Minibinder design against a Bacteroidota ABC transporter domain-containing protein

Target sequence: MSLNLINIAKKYNRNWVFRNACYQFEIPGSYVIHGPNGSGKSTLLKILSGFLTPTEGELKLQINSNYITTENWSNHIAYAAPYYELIEEMYLEEFVSFYIKFKPLQKGVSQNDLIKIAYLEEAKDKQIKNFSSGMKQRLKLSLAWLSEVSIVLLDEPCSNLDAKGIEWYKNLAKEYSKNKLIIVCSNGIEDEFSFCKKSLDIGNLIK

Starting binder: MSFREELERAVERAAREGARGIERLYEALAEISDDDANDALIEAISRALRGVNEDVFRRIGRIIARYRRRRRR

Predicted starting complex, target first:
């Protein structure tokens, strides 16, 4: 099983963010992608998630001998980032129930388990717009880690987390990273990627 | 085919056309004060979420959130 990038490029107006990105991610696997701000890390993750269409090139996702079509892409990938938009007008339980229809939780994990794991039990009847940034980040990360997916994409996952939140993230990653492809884009916070077995520089993906 | 099945297929077609297809469906139904019919539509839309992309998921969610906050009861 693998996620293969074939000459992936992205251009905004007249400016290339990057070109000729070629790499094969093995599934399962755990990767951190390093690079300076503005190097295209977030753009790359958005392309991998299917949120953003590449300007050039092709993505090939193979799960169990099947190549996954664009219509089924989102069924295999969960994504968490600081800029990921929650539906903030919804109440917590309303949003989680809605999200699960989009991406079911993995076997043995209920909606109530997710809320408990995220430390959000006291916020069950609150609208998400009234959450702190840390509460929103814990919700996003819990959804990404606990979804029934083969691939988890994390952009700056410890953003907006305090020291206790970082320890929570590390425990969550340890428990739920098995048998998946995990790709972390990090700005150098080691706790974001300490579980990752391979390290990549974004510049080495560009040829 | 039952009414529920016909509704679900119509929602799936609209979802494939993007969130604007679903938004137009909601706008057409917003003039109906039948809460049970509106709840059935929301349920049908929720069932059609498997396989949509992130952008469509989010747009559908915003439509549902707006509609539920503006219900007449």
């Amino acid at each position: 099983m693998s996620l293969n990038l074939i000459n992936i490029a992205k251009k905004y107006n007249r400016n290339w963010v990057f070109r000729n990105a070629c790499y094969q991610f093995e599934i399962p696997g755990s990767y951190v992608i390093h690079g300076p701000n503005g190097s295209g890390k977030s753009t790359l993750l958005k392309i991998l998630s299917g949120f953003l269409t590449p300007t050039e090139g092709e993505l090939k996702l193979q799960i169990n001998s099947n190549y996954i079509t664009t219509e089924n892409w989102s069924n295999h990938i969960a994504y968490a980032a600081p800029y990921y938009e929650l539906i903030e007008e919804m109440y917590l339980e309303e949003f989680v129930s809605f999200y699960i229809k989009f991406k079911p939780l993995q076997k043995g994990v209920s909606q109530n388990d997710l809320i408990k794991i995220a430390y959000l039990e006291e916020a069950k009847d609150k609208q998400i717009k009234n959450f702190s940034s840390g509460m929103k980040q814990r919700l996003k990360l819990s959804l990404a880690w606990l979804s029934e997916v083969s691939i988890v994409l994390l952009d700056e996952p410890c953003s907006n987390l305090d020291a206790k939140g970082i320890e929570w993230y590390k425990n969550l990653a340890k428990e739920y990273s098995k048998n998946k492809l995990i790709i972390v884009c990090s700005n150098g916070i080691e706790d974001e990627f300490s579980f990752c077995k391979k390290s990549l520089d974004i510049g080495n993906l560009i040829k | 085919m039952s009414f529920r099945e016909e509704l679900e297929r119509a929602v799936e077609r609209a979802a494939r056309e993007g969130a604007r297809g679903i938004e137009r469906l909601y706008e057409a139904l917003a003039e109906i004060s039948d809460d049970d019919a509106n709840d059935a539509l929301i349920e049908a839309i929720s069932r059609a979420l498997r396989g949509v992309n992130e952008d469509v998921f989010r747009r559908i969610g915003r439509i549902i959130a707006r509609y539920r906050r503006r219900r007449r009861r």

All structures and binding effects described here come from computation, not measurement.

In the first trial, incorporating Ala37→Asp + Glu43→Asp + Glu54→Pro + Arg58→Leu greatly boosts predicted affinity. Positions 37 and 43 make no steady contact before or after. Pro54, in the binder's fourth helix, gives up glutamate's hydrogen bond to target Tyr84 but still rests against target Phe51 and Phe102. Leu58 trades arginine's hydrogen bond to the target Glu85 backbone for packing against target Tyr84 and Ile87. Nonpolar side chains plausibly suit this greasy surface better than charged ones, though no single mutation can be credited. All four are carried forward.

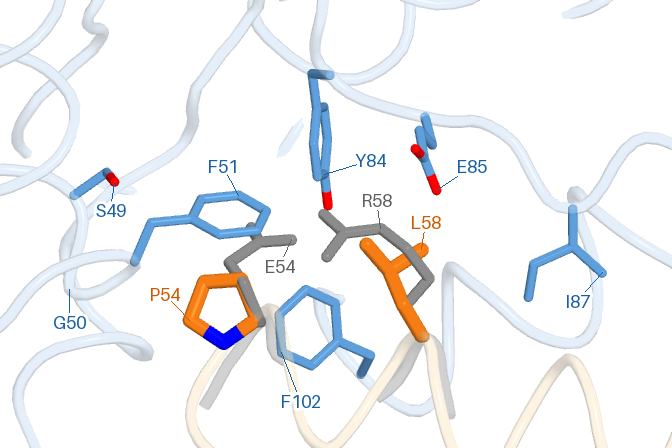
Glu54→Pro and Arg58→Leu near target Phe51, Tyr84, Ile87 and Phe102, with old side chains gray, new ones orange and target residues blue. Dashes in these pictures mark polar contacts in a single prediction; some don't hold up in repeat predictions, and the text doesn't count them.

Phe57→Leu + Gly61→Glu: a much worse binder in prediction, with no reliable docked structure. In the best design so far, Phe57 lies against target Phe98, Tyr99 and Phe102, while Gly61 grazes target Ile87, Met90 and Phe98. Glutamate may be too bulky and charged for that hydrophobic spot, but its effect cannot be separated from the loss of the ring.

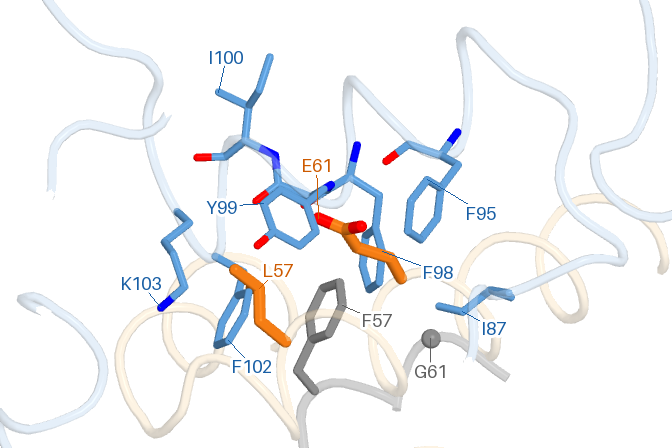
Phe57→Leu and Gly61→Glu overlaid on the earlier pose, near target Ile87, Phe98, Tyr99 and Phe102.

In a word, the prediction for Asn53→Ser + Arg68→Asp is neutral. Binder loop position 53 only brushes the target with either side chain. Asp68 replaces a salt bridge to target Glu94 with a nearby like charge, at no apparent net cost, which suggests that this bridge contributes little. Neither mutation is kept.

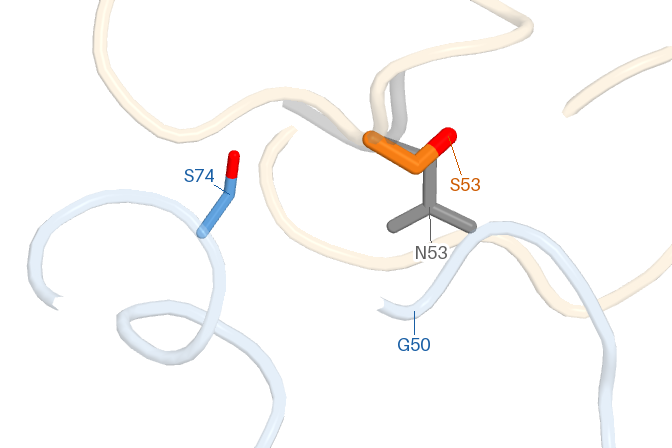
Asn53→Ser beside target Gly50 and Ser74.

Relative to the best design so far, Arg50→Leu + Gly51→Phe is predicted to be very detrimental to binding. The variant finds no convincing placement. Both positions lie in the loop after the binder's third helix, where Arg50 leans on target Pro104 and the Gly51 backbone hydrogen-bonds to target Ser74 and Asn75. Such a close approach may leave no room for a ring.

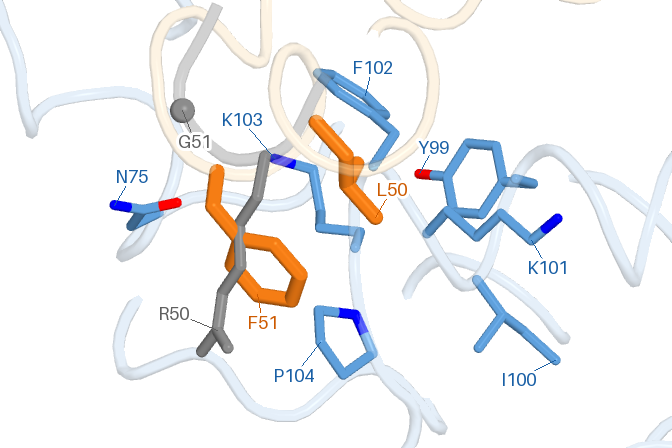
Arg50→Leu and Gly51→Phe overlaid on the earlier pose, near target Asn75, Phe102 and Pro104.

The Arg20→Glu + Leu49→Phe mutant looks like a large step backward in the model. Binder loop residue Arg20 touches target Glu71, whereas Glu20 has no lasting contact, perhaps through charge repulsion. Leu49, in the third helix, fits against target Phe98 and Phe102, but the larger Phe49 only skims the latter. Binder Arg50, Pro54 and Leu58 also lose contacts, suggesting a shifted fit.

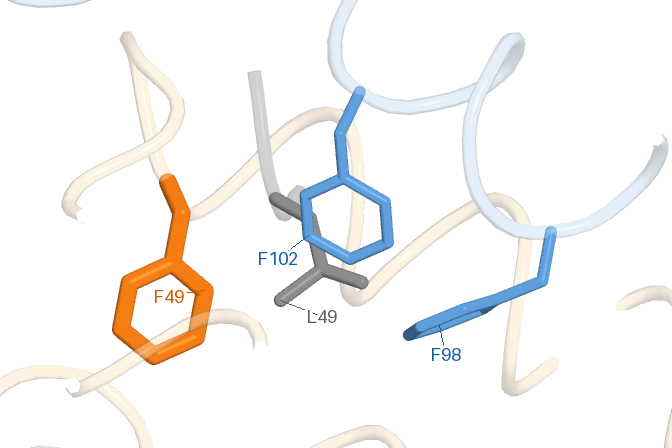
Leu49→Phe beside target Phe98 and Phe102.

Predicted affinity for the Leu49→Trp + Leu58→Tyr + Ala65→His + Arg69→Tyr variant goes down sharply. Trp49 retains leucine's partners, Tyr58 extends its reach to target Leu86 and Phe95, and His65 adds hydrogen bonds to target Glu94 and the Glu89 backbone. However, Tyr69 loses arginine's bonds to those same target residues, and binder Arg68 loses its salt bridge. The added contacts may not repay these losses, or the bulkier side chains may fit poorly.

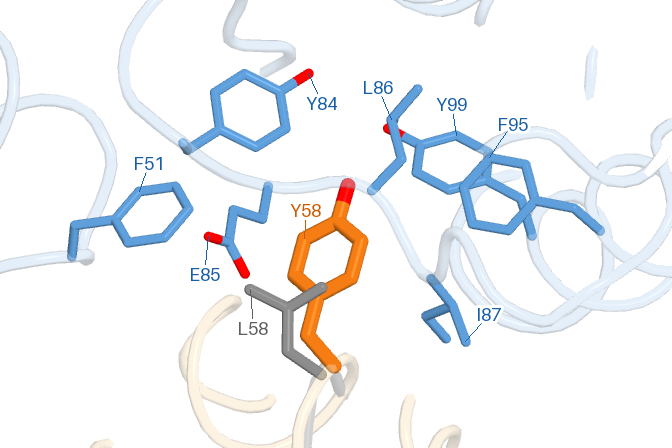
Leu58→Tyr among target Tyr84, Leu86, Ile87 and Phe95.

Incorporating Arg50→Val + Ala65→Leu is expected to reduce affinity greatly. Val50 leaves target Pro104 and makes only glancing contacts, and binder Leu49 comes away from target Phe102. Leu65 keeps alanine's contact with target Met90 and adds target Glu89. Valine may be too short to support the loop, or the larger residue at 65 may push the helix outward.

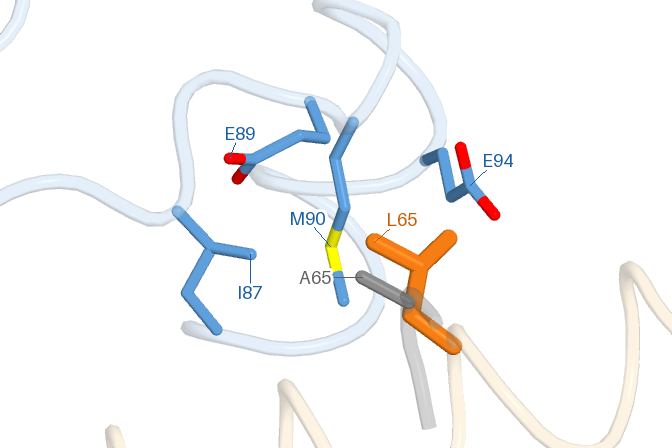
Ala65→Leu near target Glu89, Met90 and Glu94.

Leu49→Asp + Asn53→Ser + Asp55→Met + Arg62→Lys: a far weaker predicted binder. Met55 still touches target Phe51, Lys62 preserves the salt bridge to target Glu85, and Ser53 loses only a faint contact. Asp49, though, disengages from target Phe98 and Phe102. It is the likeliest cause, since a short, charged side chain is a poor partner for aromatic faces.

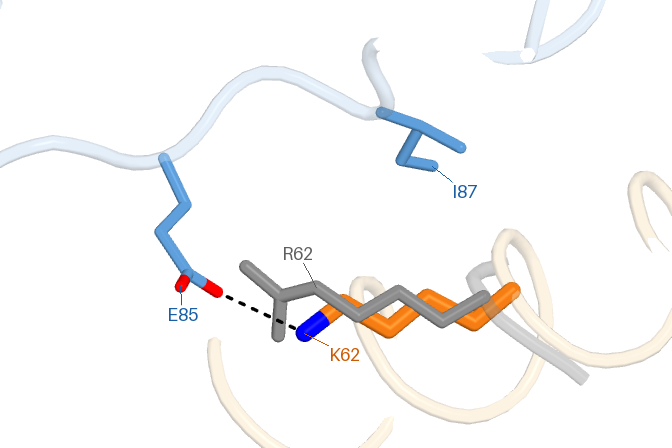
Arg62→Lys near target Glu85 and Ile87.

Summed up in a word, the prediction for Phe57→Gln + Arg68→Leu is better. Gln57 keeps only target Phe102 of the ring's aromatic partners, and Leu68 lies against target Glu94 without a salt bridge. These local changes do not explain the gain. It may come from a slight repositioning, as binder Asp43 and Arg47 now meet target Lys101 and binder Arg50 hydrogen-bonds to target Asn75, although binder Val52 and Pro54 lose contacts. Both mutations are carried forward.

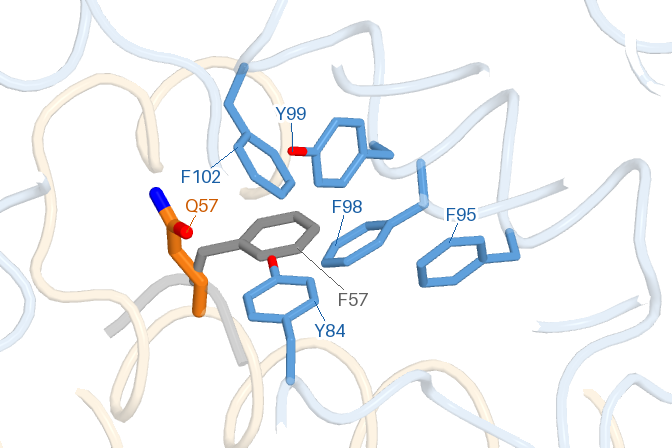
Phe57→Gln near target Phe98, Tyr99 and Phe102.

Arg20→Lys + Leu49→Ile is likely to be detrimental to modelled binding, compared with the new best design so far. Arg20 now rests on target Thr70, which Lys20 hardly reaches. Ile49 still meets target Phe98 and Phe102, though its different branching may match the rings less well. Either conservative swap could be responsible.

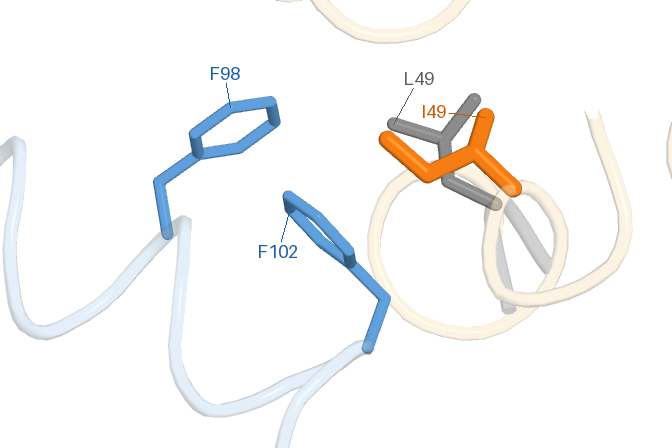
Leu49→Ile against target Phe98 and Phe102.

The Asp43→Leu + Gly51→Ser + Ala65→Lys + Leu68→Asp mutant looks like a major step backward, with no dependable complex predicted. The original residues at 43, 65 and 68 contact target Lys101, Met90 and Glu94 respectively, and Gly51 sits close to target Glu71, Ser74 and Asn75. Asp68 was tolerated in an earlier background, so crowding at 51 or 65 is a plausible, unproven cause.

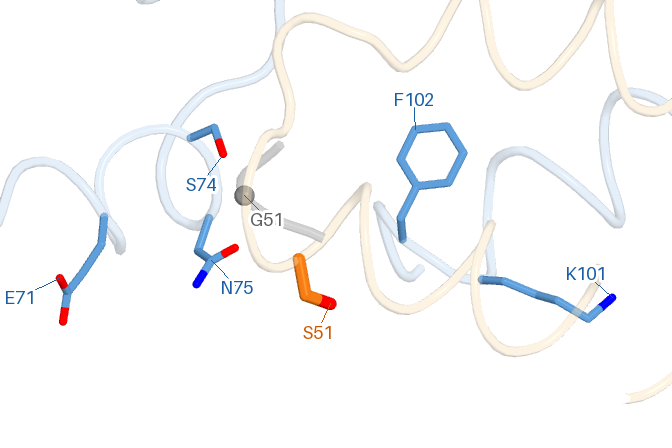
Gly51→Ser overlaid on the earlier pose, near target Glu71, Ser74 and Asn75.

Predicted affinity for the Leu49→Glu + Leu58→Met variant falls steeply, and its position on the target becomes uncertain. Methionine is a mild replacement for Leu58, which now lies against target Glu85. The stronger suspect is Glu49, which would bring a charge to target Phe98 and Phe102, as aspartate did.

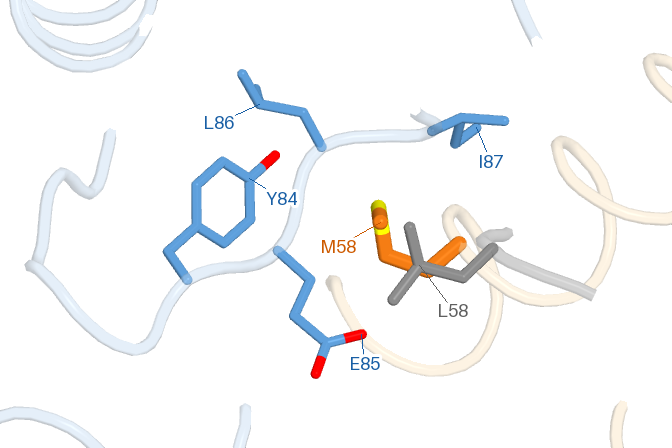
Leu58→Met near target Tyr84, Glu85 and Ile87.

Incorporating Arg47→His + Arg69→Tyr is predicted to reduce affinity severely, leaving no trustworthy binding arrangement. Arg47 runs alongside target Lys101. Arg69 hydrogen-bonds to the target Glu89 backbone, lies on target Tyr91 and pairs with target Glu94. Tyrosine cannot supply that charge pairing, which may explain why both variants carrying it fare badly.

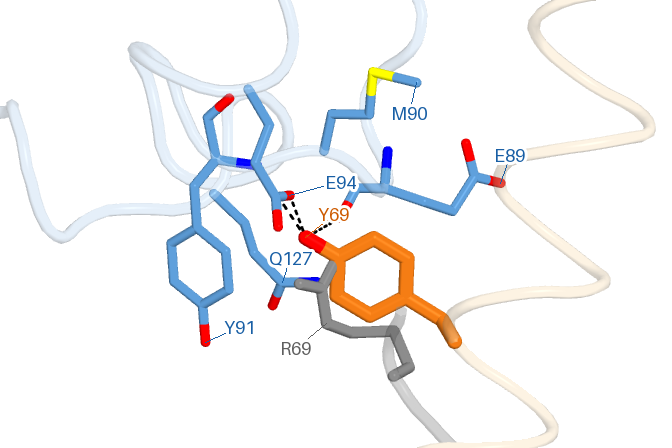
Arg69→Tyr near target Glu89, Tyr91 and Glu94.

Arg20→Gln + Arg47→Asp: a much poorer binder by computation. Gln20 still touches target Thr70, but Asp47 loses arginine's contact with target Lys101 despite its complementary charge. Binder Asp43 also leaves that lysine, and binder Arg50 lets go of target Asn75. Reach may therefore matter more than charge at position 47.

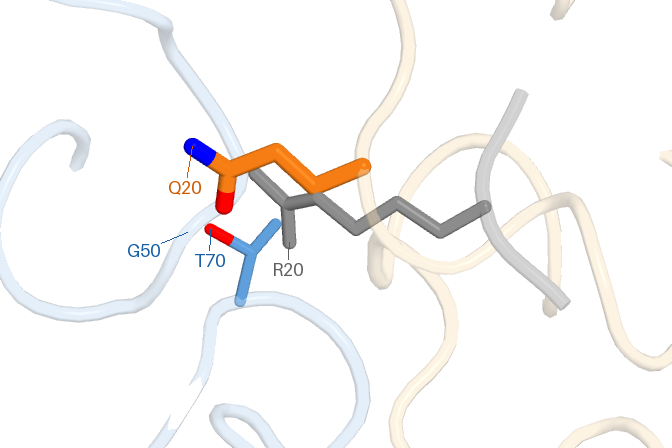
Arg20→Gln near target Gly50 and Thr70.

The one-word forecast for Asp43→Glu + Leu68→Tyr is neutral. The longer Glu43 adds a salt bridge to target Lys101, and Tyr68 rests on target Glu94 as leucine does. If the bridge is exposed, water may offset its benefit. The best design so far is unchanged.

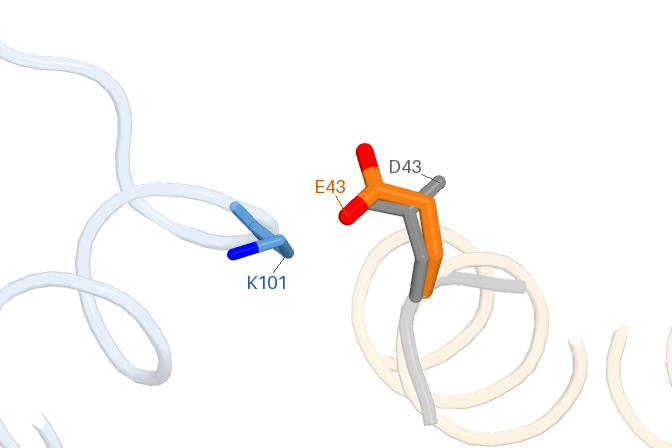
Asp43→Glu beside target Lys101.

Against the best design so far, Ser46→Ala + Leu49→Met + Arg50→Ile + Leu58→Arg is expected to be highly detrimental to binding. Ala46 retains target Phe98 and Lys101, Met49 retains target Phe98 and Phe102, and Arg58 gains a salt bridge to target Glu85. Ile50, however, loses the hydrogen bond to target Asn75 and the contact with target Pro104. That loss may contribute, as may the return of a charge at 58.

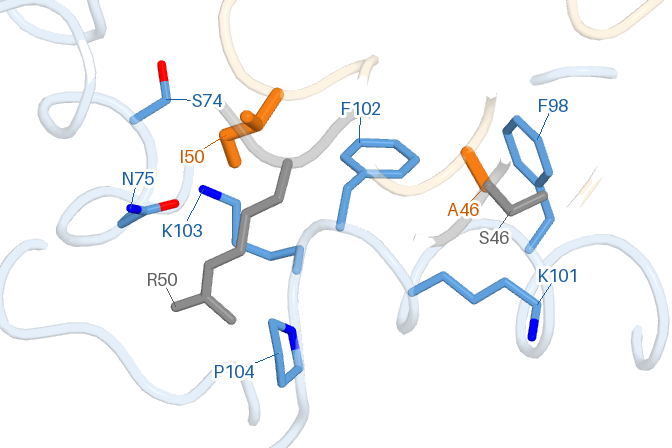
Ser46→Ala and Arg50→Ile near target Asn75, Phe98, Lys101, Phe102 and Pro104.

The best design overall comes from the ninth trial and combines Ala37→Asp + Glu43→Asp + Glu54→Pro + Phe57→Gln + Arg58→Leu + Arg68→Leu. It is predicted to bind far better than the start, with a confidently modelled interface.

Final binder: MSFREELERAVERAAREGARGIERLYEALAEISDDDDNDALIDAISRALRGVNPDVQLRIGRIIARYLRRRRR

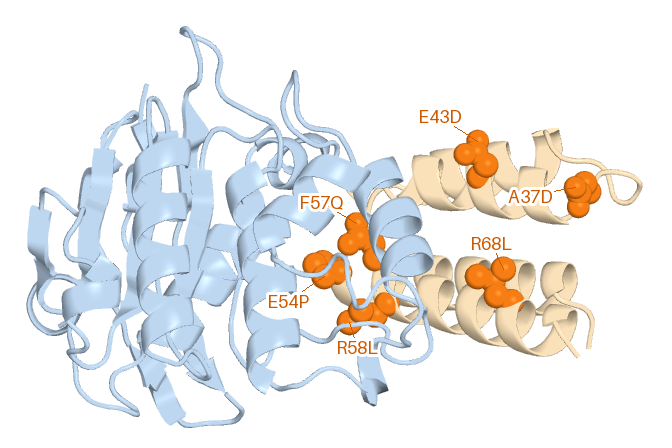
The final complex, with the target pale blue, the binder pale orange and side chains that differ from the start as orange spheres.

Every trial changes several residues, so preferences at single positions remain inferences. The predictions favor a hydrophobic center, with binder Leu49 against target Phe98 and Phe102 and binder Ile64 against target Met90 and Phe98. Every variant replacing Leu49 fares worse, whether the replacement is aromatic, acidic or another aliphatic-like side chain. Binder Pro54 with Leu58 is favored over the original charged pair, and Gln57 with Leu68 over phenylalanine and arginine.

Around that center, the predictions favor the binder's long arginines: Arg20 at target Thr70, Arg47 at target Lys101, Arg50 at target Asn75 and Pro104, and Arg69 at target Glu89, Tyr91 and Glu94. Binder Gly51, Gly61 and Ala65 appear best left small, while position 68 seems permissive. The changes to avoid are acids facing the aromatic patch, bulk at close approaches and replacement of those arginines. An extra salt bridge is not in itself a sign of better predicted binding.